Reading a minibinder's interface with a DUF1249 protein

The surface this binder covers is an exposed strand edge with a helix lying beside it, on a bacterial DUF1249 domain-containing protein. Both carry acidic side chains, and the target's N-terminus sits at one end of the patch. Nothing here has been measured at the bench: every structure and every effect on binding is a model's prediction.

The target sequence is: MLPNILSDYLDRVEQAIQQCSNVYVERYEEEILTSKRANLRIRLRFNQTYLLEINEAIVVADNQLEFLDYRYHFQNEQNQLIFRYDSTPHFPNLPNFPYHKHLPDDVIASDKPEITQVLREAIEVLR

The starting minibinder, 68 residues long, is: QPRSVDLNVDPRRRRAVEALAERMFDRGFSRSDVRRLLRRLLREAGLSLAGLRLTSRIDPSSRYAAAR

In silico complex, binder last:
């Protein structure tokens, strides 16, 4: 049985995506590994061209959501990066924590955004 | 060994349950409803959702046909 916390979170993600205009869901996969552990993999097309990939590795620990890993990647129709947030610890030459944001010409420290923030940021790019 | 799920569900049963979920998504069931329904059905057989991939695709013609 999924804990209510995980199920509630997955419901909130679906609701946030359903609120987006002009979004085509290419793929929406929930991989349920245990009652307290899931992977989320979503591919969204904005204006049928821009791609947003949403990937999360989610665990419930001590009745709280924790994210073992995340990657939110937004690119234009030419597959050029617009922004990416991820938690990859493999940047050995940067004096950063695992949390960062990629821009076309820069990498900066950034806390993990909520998926709703990522969706809003993508929409603002398209205005 | 990766911890892929073998929940007393053989590969054929797992695929059948995943295909049912896909059909429910195609008919407009929310992911919340699919999870709740499948949990009840699987519990009767002593199984849980663990090990399942619940995948959907949204047909562009059904959701965005009037987009301009």
């Amino acid at each position: 049985m999924l804990p209510n916390i995980l199920s509630d979170y997955l419901d909130r993600v679906e609701q946030a995506i359903q609120q987006c205009s002009n979004v085509y869901v290419e793929r929406y996969e929930e991989e349920i590994l245990t009652s307290k552990r899931a992977n989320l993999r979503i591919r969204l097309r904005f204006n049928q061209t821009y791609l947003l990939e949403i990937n999360e590795a989610i665990v419930v620990a001590d009745n709280q959501l924790e994210f073992l890993d995340y990657r939110y990647h937004f690119q234009n129709e030419q597959n050029q990066l617009i922004f990416r947030y991820d938690s990859t610890p493999h940047f050995p030459n940067l004096p950063n924590f695992p949390y960062h944001k990629h821009l076309p010409d820069d990498v900066i420290a950034s806390d993990k955004p909520e998926i709703t923030q990522v969706l809003r940021e993508a929409i603002e790019v398209l205005r | 060994q990766p911890r892929s799920v073998d929940l007393n569900v053989d590969p054929r049963r797992r695929r059948a349950v995943e295909a049912l979920a896909e059909r429910m998504f195609d008919r407009g069931f929310s992911r919340s409803d699919v999870r709740r329904l499948l949990r009840r059905l699987l519990r009767e057989a002593g199984l849980s959702l663990a090990g399942l991939r619940l995948t959907s695709r949204i047909d562009p013609s059904s959701r965005y046909a009037a987009a301009r």

The binder's first strand pairs with the target's edge through backbone hydrogen bonds to target Tyr28, Glu30 and Ile32. Its second helix reaches target Asp11, Glu14 and Glu30. Each variant below makes one change to the parent sequence, meaning the best design so far, and is compared with it.

Binder Tyr64, in the second strand, only grazes target Val23 and Tyr24. Does changing Tyr64 to Arg retain, exceed or fall short of the parent sequence's predicted binding? It falls short. The variant has no reliable modelled pose, and such faint original contacts do not explain the loss.

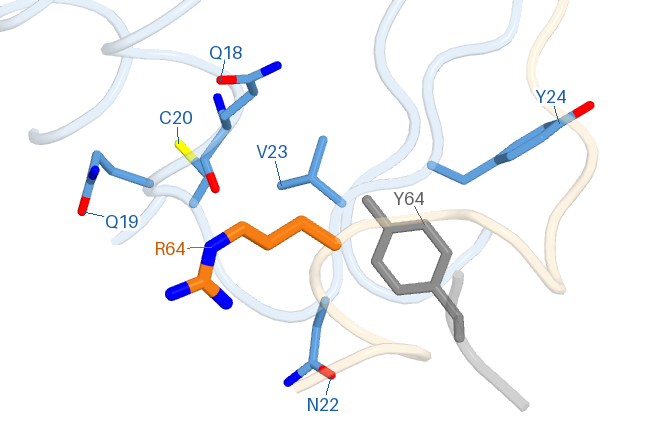
Tyr64 to Arg is overlaid on the parent pose near target Val23 and Tyr24, with the old side chain in gray, the new one in orange and target residues in blue. Throughout, dashed lines are the polar contacts of just the one model drawn; the text goes by what most predictions agree on, which may be fewer bonds.

Binder Leu54, in the first strand, pairs its backbone with that of target Glu30. How does Leu54 to Met stack up against the parent sequence? It comes in behind on predicted binding, and its placement is uncertain. Methionine can make the same backbone bonds, so leucine's branched, nonpolar shape may matter for holding the strand in position.

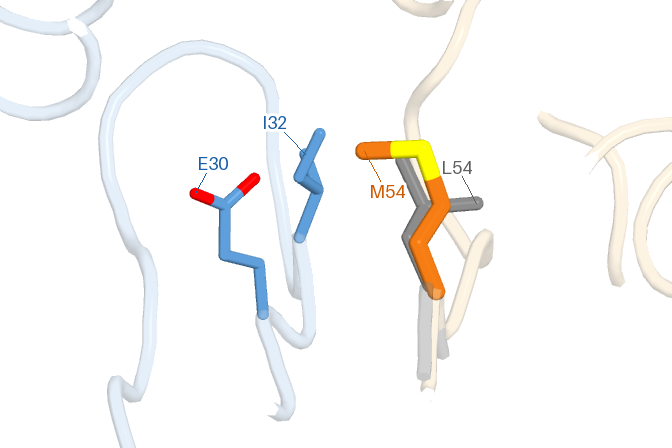
Leu54 to Met is shown with target Glu30 and Ile32.

At the end of that strand, binder Asp59 brushes target Tyr24. Would Asp59 to Lys hurt the binder's grip? Yes, it is predicted to weaken binding. No dependable pose emerges, and the light touch on Tyr24 does not tell us why reversing this charge matters.

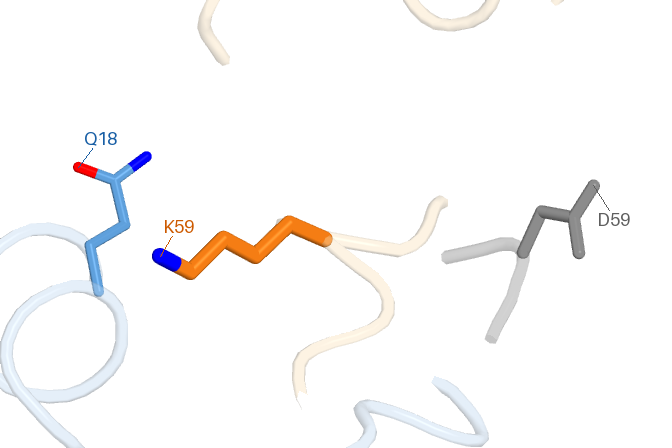
Asp59 to Lys is laid onto the parent pose beside target Gln18.

Binder Leu49, in the loop before the first strand, rests against target Leu2 and Ile32. Does Leu49 to Ile leave binding better or worse? Better, by prediction, and Ile49 joins the parent sequence. The new side chain sits against target Ile32 and gains no partner, so the contacts do not explain the improvement. Isoleucine branches closer to the backbone, which may steady the loop while keeping it hydrophobic.

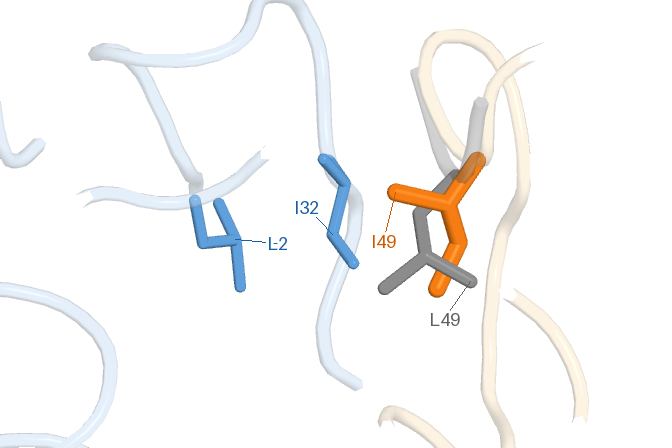
Leu49 to Ile is shown with target Leu2 and Ile32.

Back in the first strand, binder Leu54 bonds to the backbone of target Glu30. What is the binding outcome of Leu54 to Asn? Predicted binding is badly impaired, and the variant cannot be placed with confidence. Asparagine is polar and a poor strand former. Taken with the methionine result, this suggests that both leucine's shape and its hydrophobic character count.

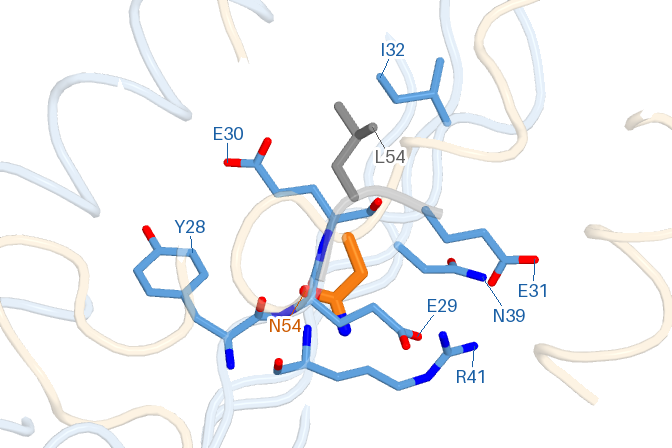
Leu54 to Asn is overlaid on the parent pose along target Tyr28 through Ile32.

Binder Ser56 continues the strand pairing with a backbone hydrogen bond to target Tyr28. What happens to predicted affinity with Ser56 to Trp? It falls sharply, leaving no trustworthy pose. A plausible reason is that the large indole ring cannot fit where serine does without pushing the paired strands apart.

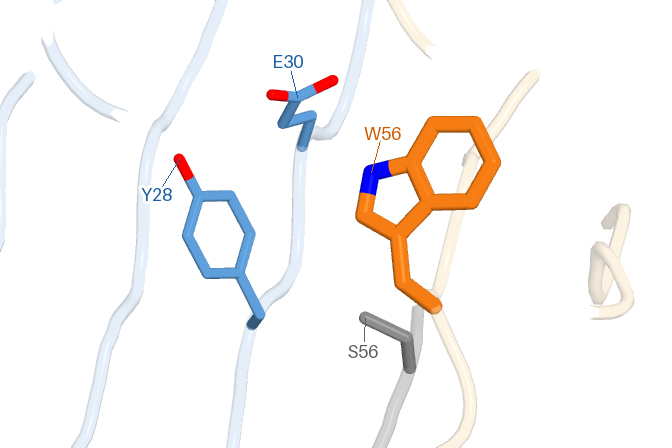
Ser56 to Trp is shown with target Tyr28 and Glu30.

On the second helix, binder Arg35 lies against target Leu10 and forms salt bridges with Asp11 and Glu30. Does Arg35 to Ile match, exceed or fall short of the parent sequence? Its predicted binding falls far short, and its pose is unresolved. Isoleucine is hydrophobic, like the stem of arginine, but presumably lacks the reach and charge needed to link the target's helix and strand.

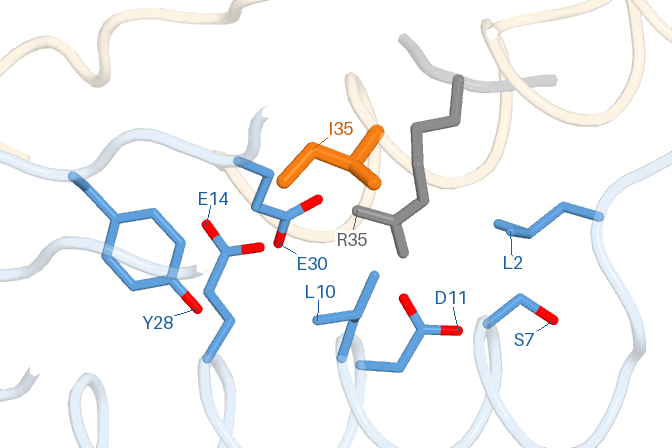
Arg35 to Ile is shown among target Leu10, Asp11 and Glu30.

Binder Ile58, in the first strand, touches target Val25 and shares a backbone hydrogen bond with it. Where does Ile58 to Pro stand against the parent sequence? Roughly level in predicted binding, so Ile58 stays. Proline rests on target Tyr24 instead, and the Val25 bond is gone. The new ring contact may compensate, or this end of the pairing may simply contribute little.

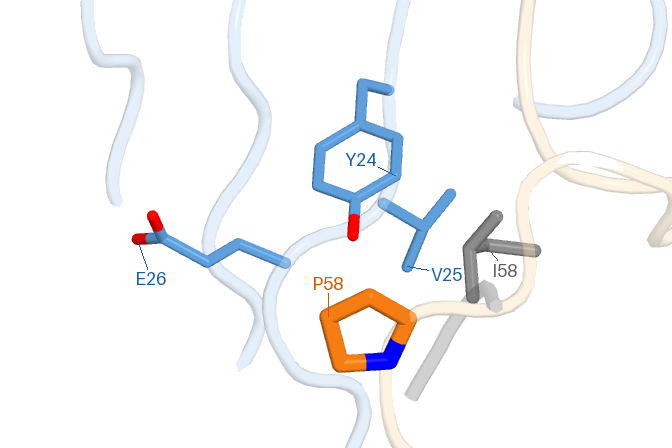
Ile58 to Pro is shown with target Tyr24, Val25 and Glu26.

Binder Arg53, also in the first strand, lies against target Glu29 and Glu31 and forms salt bridges with both, though target Arg41 brings a like charge close by. Would Arg53 to Glu loosen the binder's hold? Yes, predicted binding is much weaker, with no reliable pose. Placing an acid beside two glutamates probably turns attraction into repulsion, outweighing any benefit from Arg41.

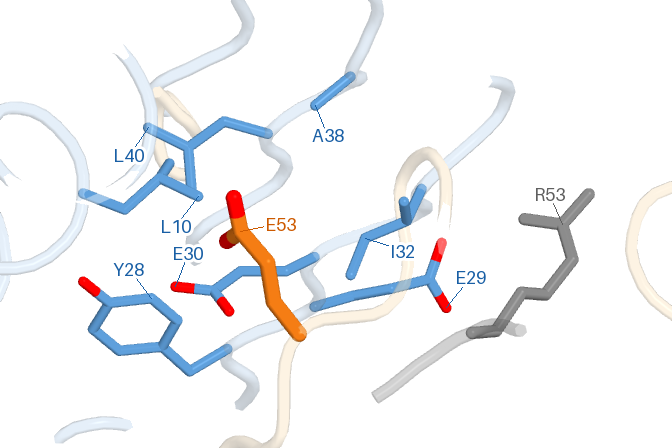
Arg53 to Glu is laid onto the parent pose near target Tyr28, Glu29 and Glu30.

Binder Arg43, in the second helix, makes only glancing contact with target Met1. Is binding better or worse with Arg43 to Asn? Much worse, the prediction says, and the binder's position becomes uncertain. That small contact does not account for so large a loss. Asparagine is a weak helix former, so the cost may lie within the binder itself.

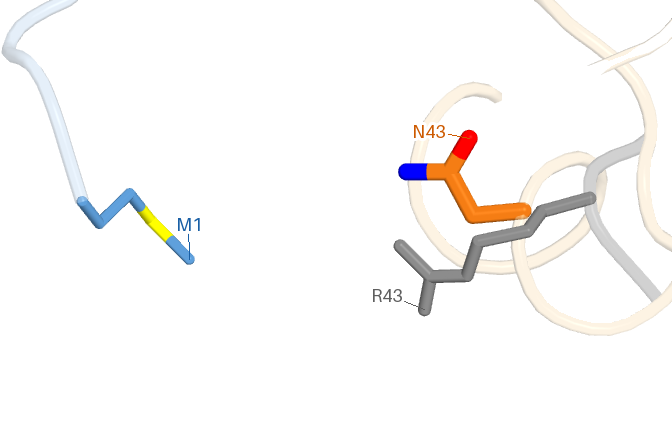
Arg43 to Asn is shown beside target Met1.

Binder Arg35 reaches from its helix across target Leu10 to the charges of Asp11 and Glu30. How does binding fare with Arg35 to Ala? It is predicted to be severely impaired, again without a dependable pose. A small and a bulky nonpolar replacement both do poorly, which points to the salt bridges as arginine's likely contribution.

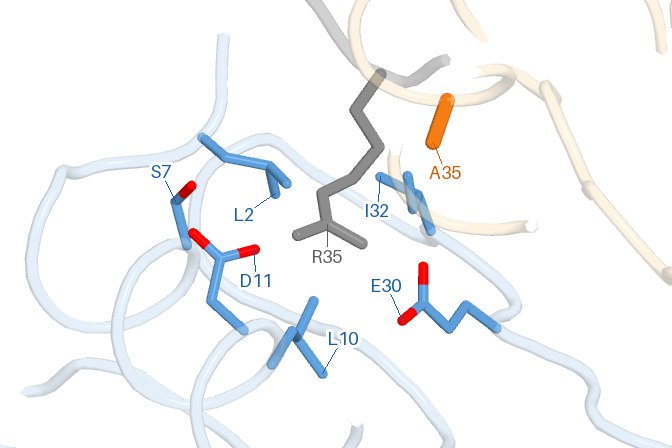
Arg35 to Ala is overlaid on the parent pose with target Leu10, Asp11 and Glu30.

Binder Arg57, in the first strand, sits near another positive charge, target Arg27. How does predicted affinity respond to Arg57 to Met? It drops steeply. Methionine only skims target Val25 and Glu26, the pose shifts, and binder Arg53 is no longer close to target Arg41. Relieving like-charge pairings is evidently not enough. Arg57 may help orient the strand over a surface that is acidic overall.

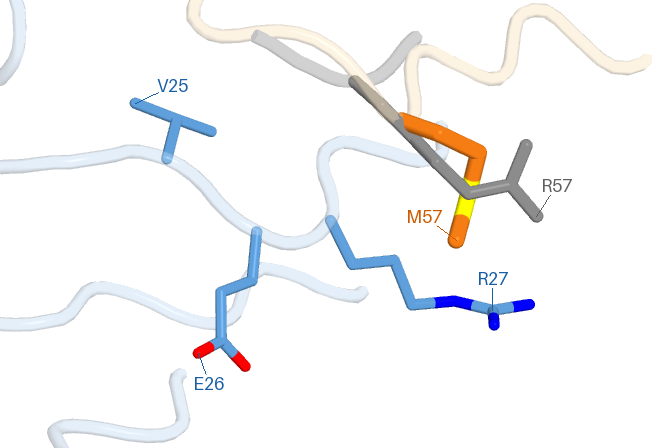
Arg57 to Met is shown with target Val25, Glu26 and Arg27.

In the loop, binder Ala50 lightly touches target Ile32, Leu33 and Thr34. Does Ala50 to Trp retain, surpass or fall below the parent sequence's predicted binding? It retains it, and Ala50 is kept. Tryptophan settles against target Ile32, Thr34 and Ser35. There seems to be room for bulk here, though filling it brings no clear benefit.

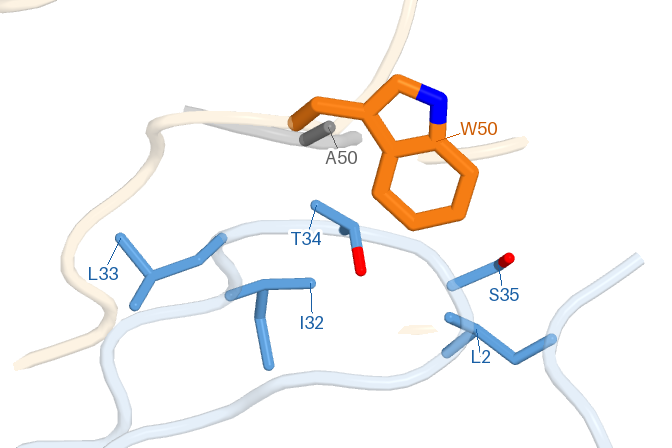
Ala50 to Trp is shown with target Ile32, Thr34 and Ser35.

Binder Arg39, on the second helix, leans on target Met1. How does Arg39 to Glu compare with the parent sequence? It is far ahead in predicted binding, and Glu39 is carried forward alongside Ile49. Glutamate keeps the Met1 contact and adds a hydrogen bond to the backbone of target Leu2. A carboxylate can accept a bond from a backbone NH, as arginine's side chain cannot, and it may also suit the positive charge of the N-terminus.

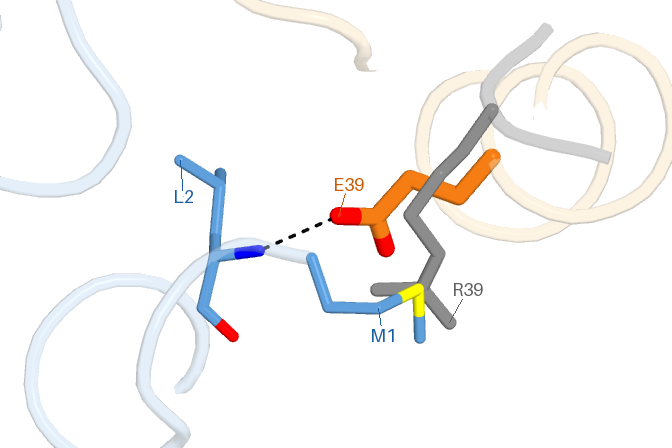
Arg39 to Glu is shown with target Met1 and Leu2.

Binder Tyr64, in the second strand, now just brushes target Tyr24 and Gln48. Would Tyr64 to Phe hurt the grip? No, binding is expected to hold steady, and Tyr64 remains. Phenylalanine makes no lasting contact with the target. Given the earlier loss with arginine, the aromatic ring may matter more than the hydroxyl, perhaps for the binder's own fold.

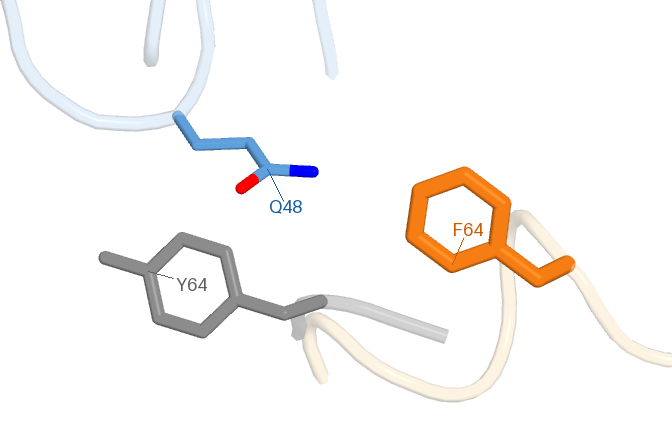
Tyr64 to Phe is shown near target Gln48, with the parent binder laid onto the new pose.

Binder Ser32, early in the second helix, hydrogen bonds to target Asp11. Does the Ser32 to Asn variant hold the target more or less tightly than the parent sequence? Far less tightly, as modelled. Asparagine still touches Asp11 but forms no hydrogen bond, and binder Arg35 loses its salt bridge to the same residue. The longer side chain appears to disturb an arrangement in which serine and arginine share one aspartate.

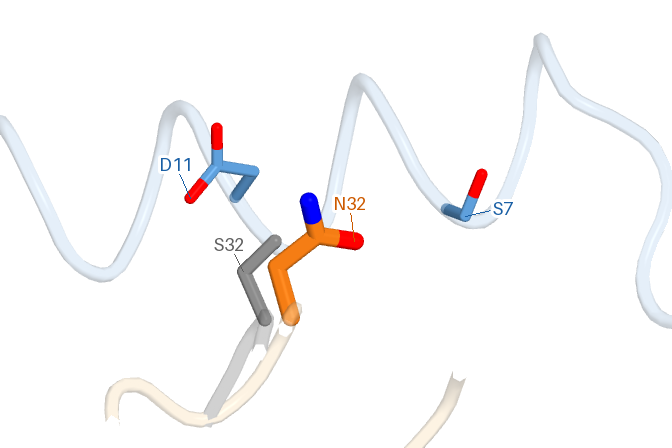
Ser32 to Asn is shown with target Ser7 and Asp11.

Binder Ser62, in the second strand, has no consistent contact with the target. What does Ser62 to Gly do to binding? Predicted binding improves, and Gly62 enters the parent sequence. Its backbone hydrogen bonds to target Gln18. Elsewhere, binder Ile58 now meets Gln18, binder Arg35 reaches target Leu2, and the backbone of binder Ser32 bonds to target Glu14. Glycine's conformational freedom may let the binder settle closer to the target helix.

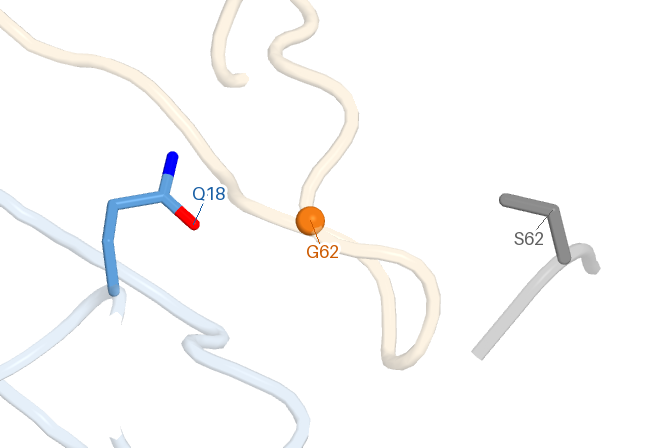
Ser62 to Gly is shown beside target Gln18, with the parent binder laid onto the new pose.

The best design in the series combines Leu49 to Ile, Arg39 to Glu and Ser62 to Gly. It ranks far above the start in predicted binding, and its interface is modelled with confidence.

Its sequence is: QPRSVDLNVDPRRRRAVEALAERMFDRGFSRSDVRRLLERLLREAGLSIAGLRLTSRIDPSGRYAAAR

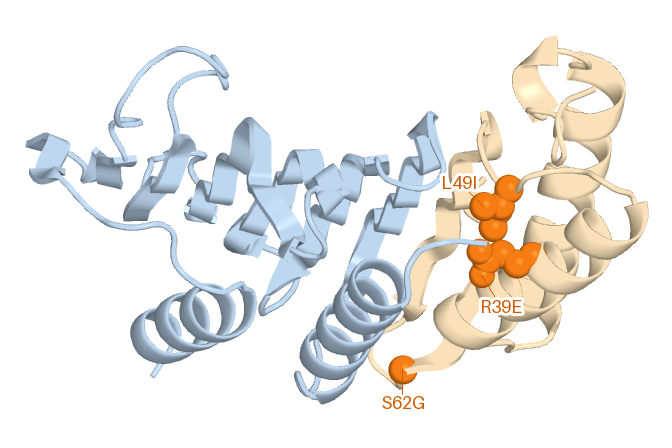
The whole final complex shows the target in pale blue and the binder in pale orange, with side chains that differ from the start as orange spheres.

So what does this target want from a binder? The predictions favor a strand that pairs with the target's edge from Val25 to Ile32. Along that binder strand, they prefer a positive side chain at 53 for target Glu29 and Glu31, leucine at 54, a small residue at 56 and arginine at 57. On the binder's helix, they favor Ser32 and Arg35 sharing target Asp11, with Arg35 also bridging to Glu30, and a hydrogen bond acceptor such as Glu39 facing the target's N-terminal backbone. Binder Arg31 also engages target Glu14, Tyr28 and Glu30, although no variant tests it.

Around that core, the predictions favor isoleucine at binder position 49 against target Ile32, glycine at 62 near target Gln18, arginine at 43, aspartate at 59 and an aromatic ring at 64. Position 50 tolerates tryptophan and 58 tolerates proline, with no clear gain. The predictions argue against removing the charge at 35, reversing it at 53, enlarging the serines at 32 and 56, or assuming that a residue is free to change because it hardly meets the target.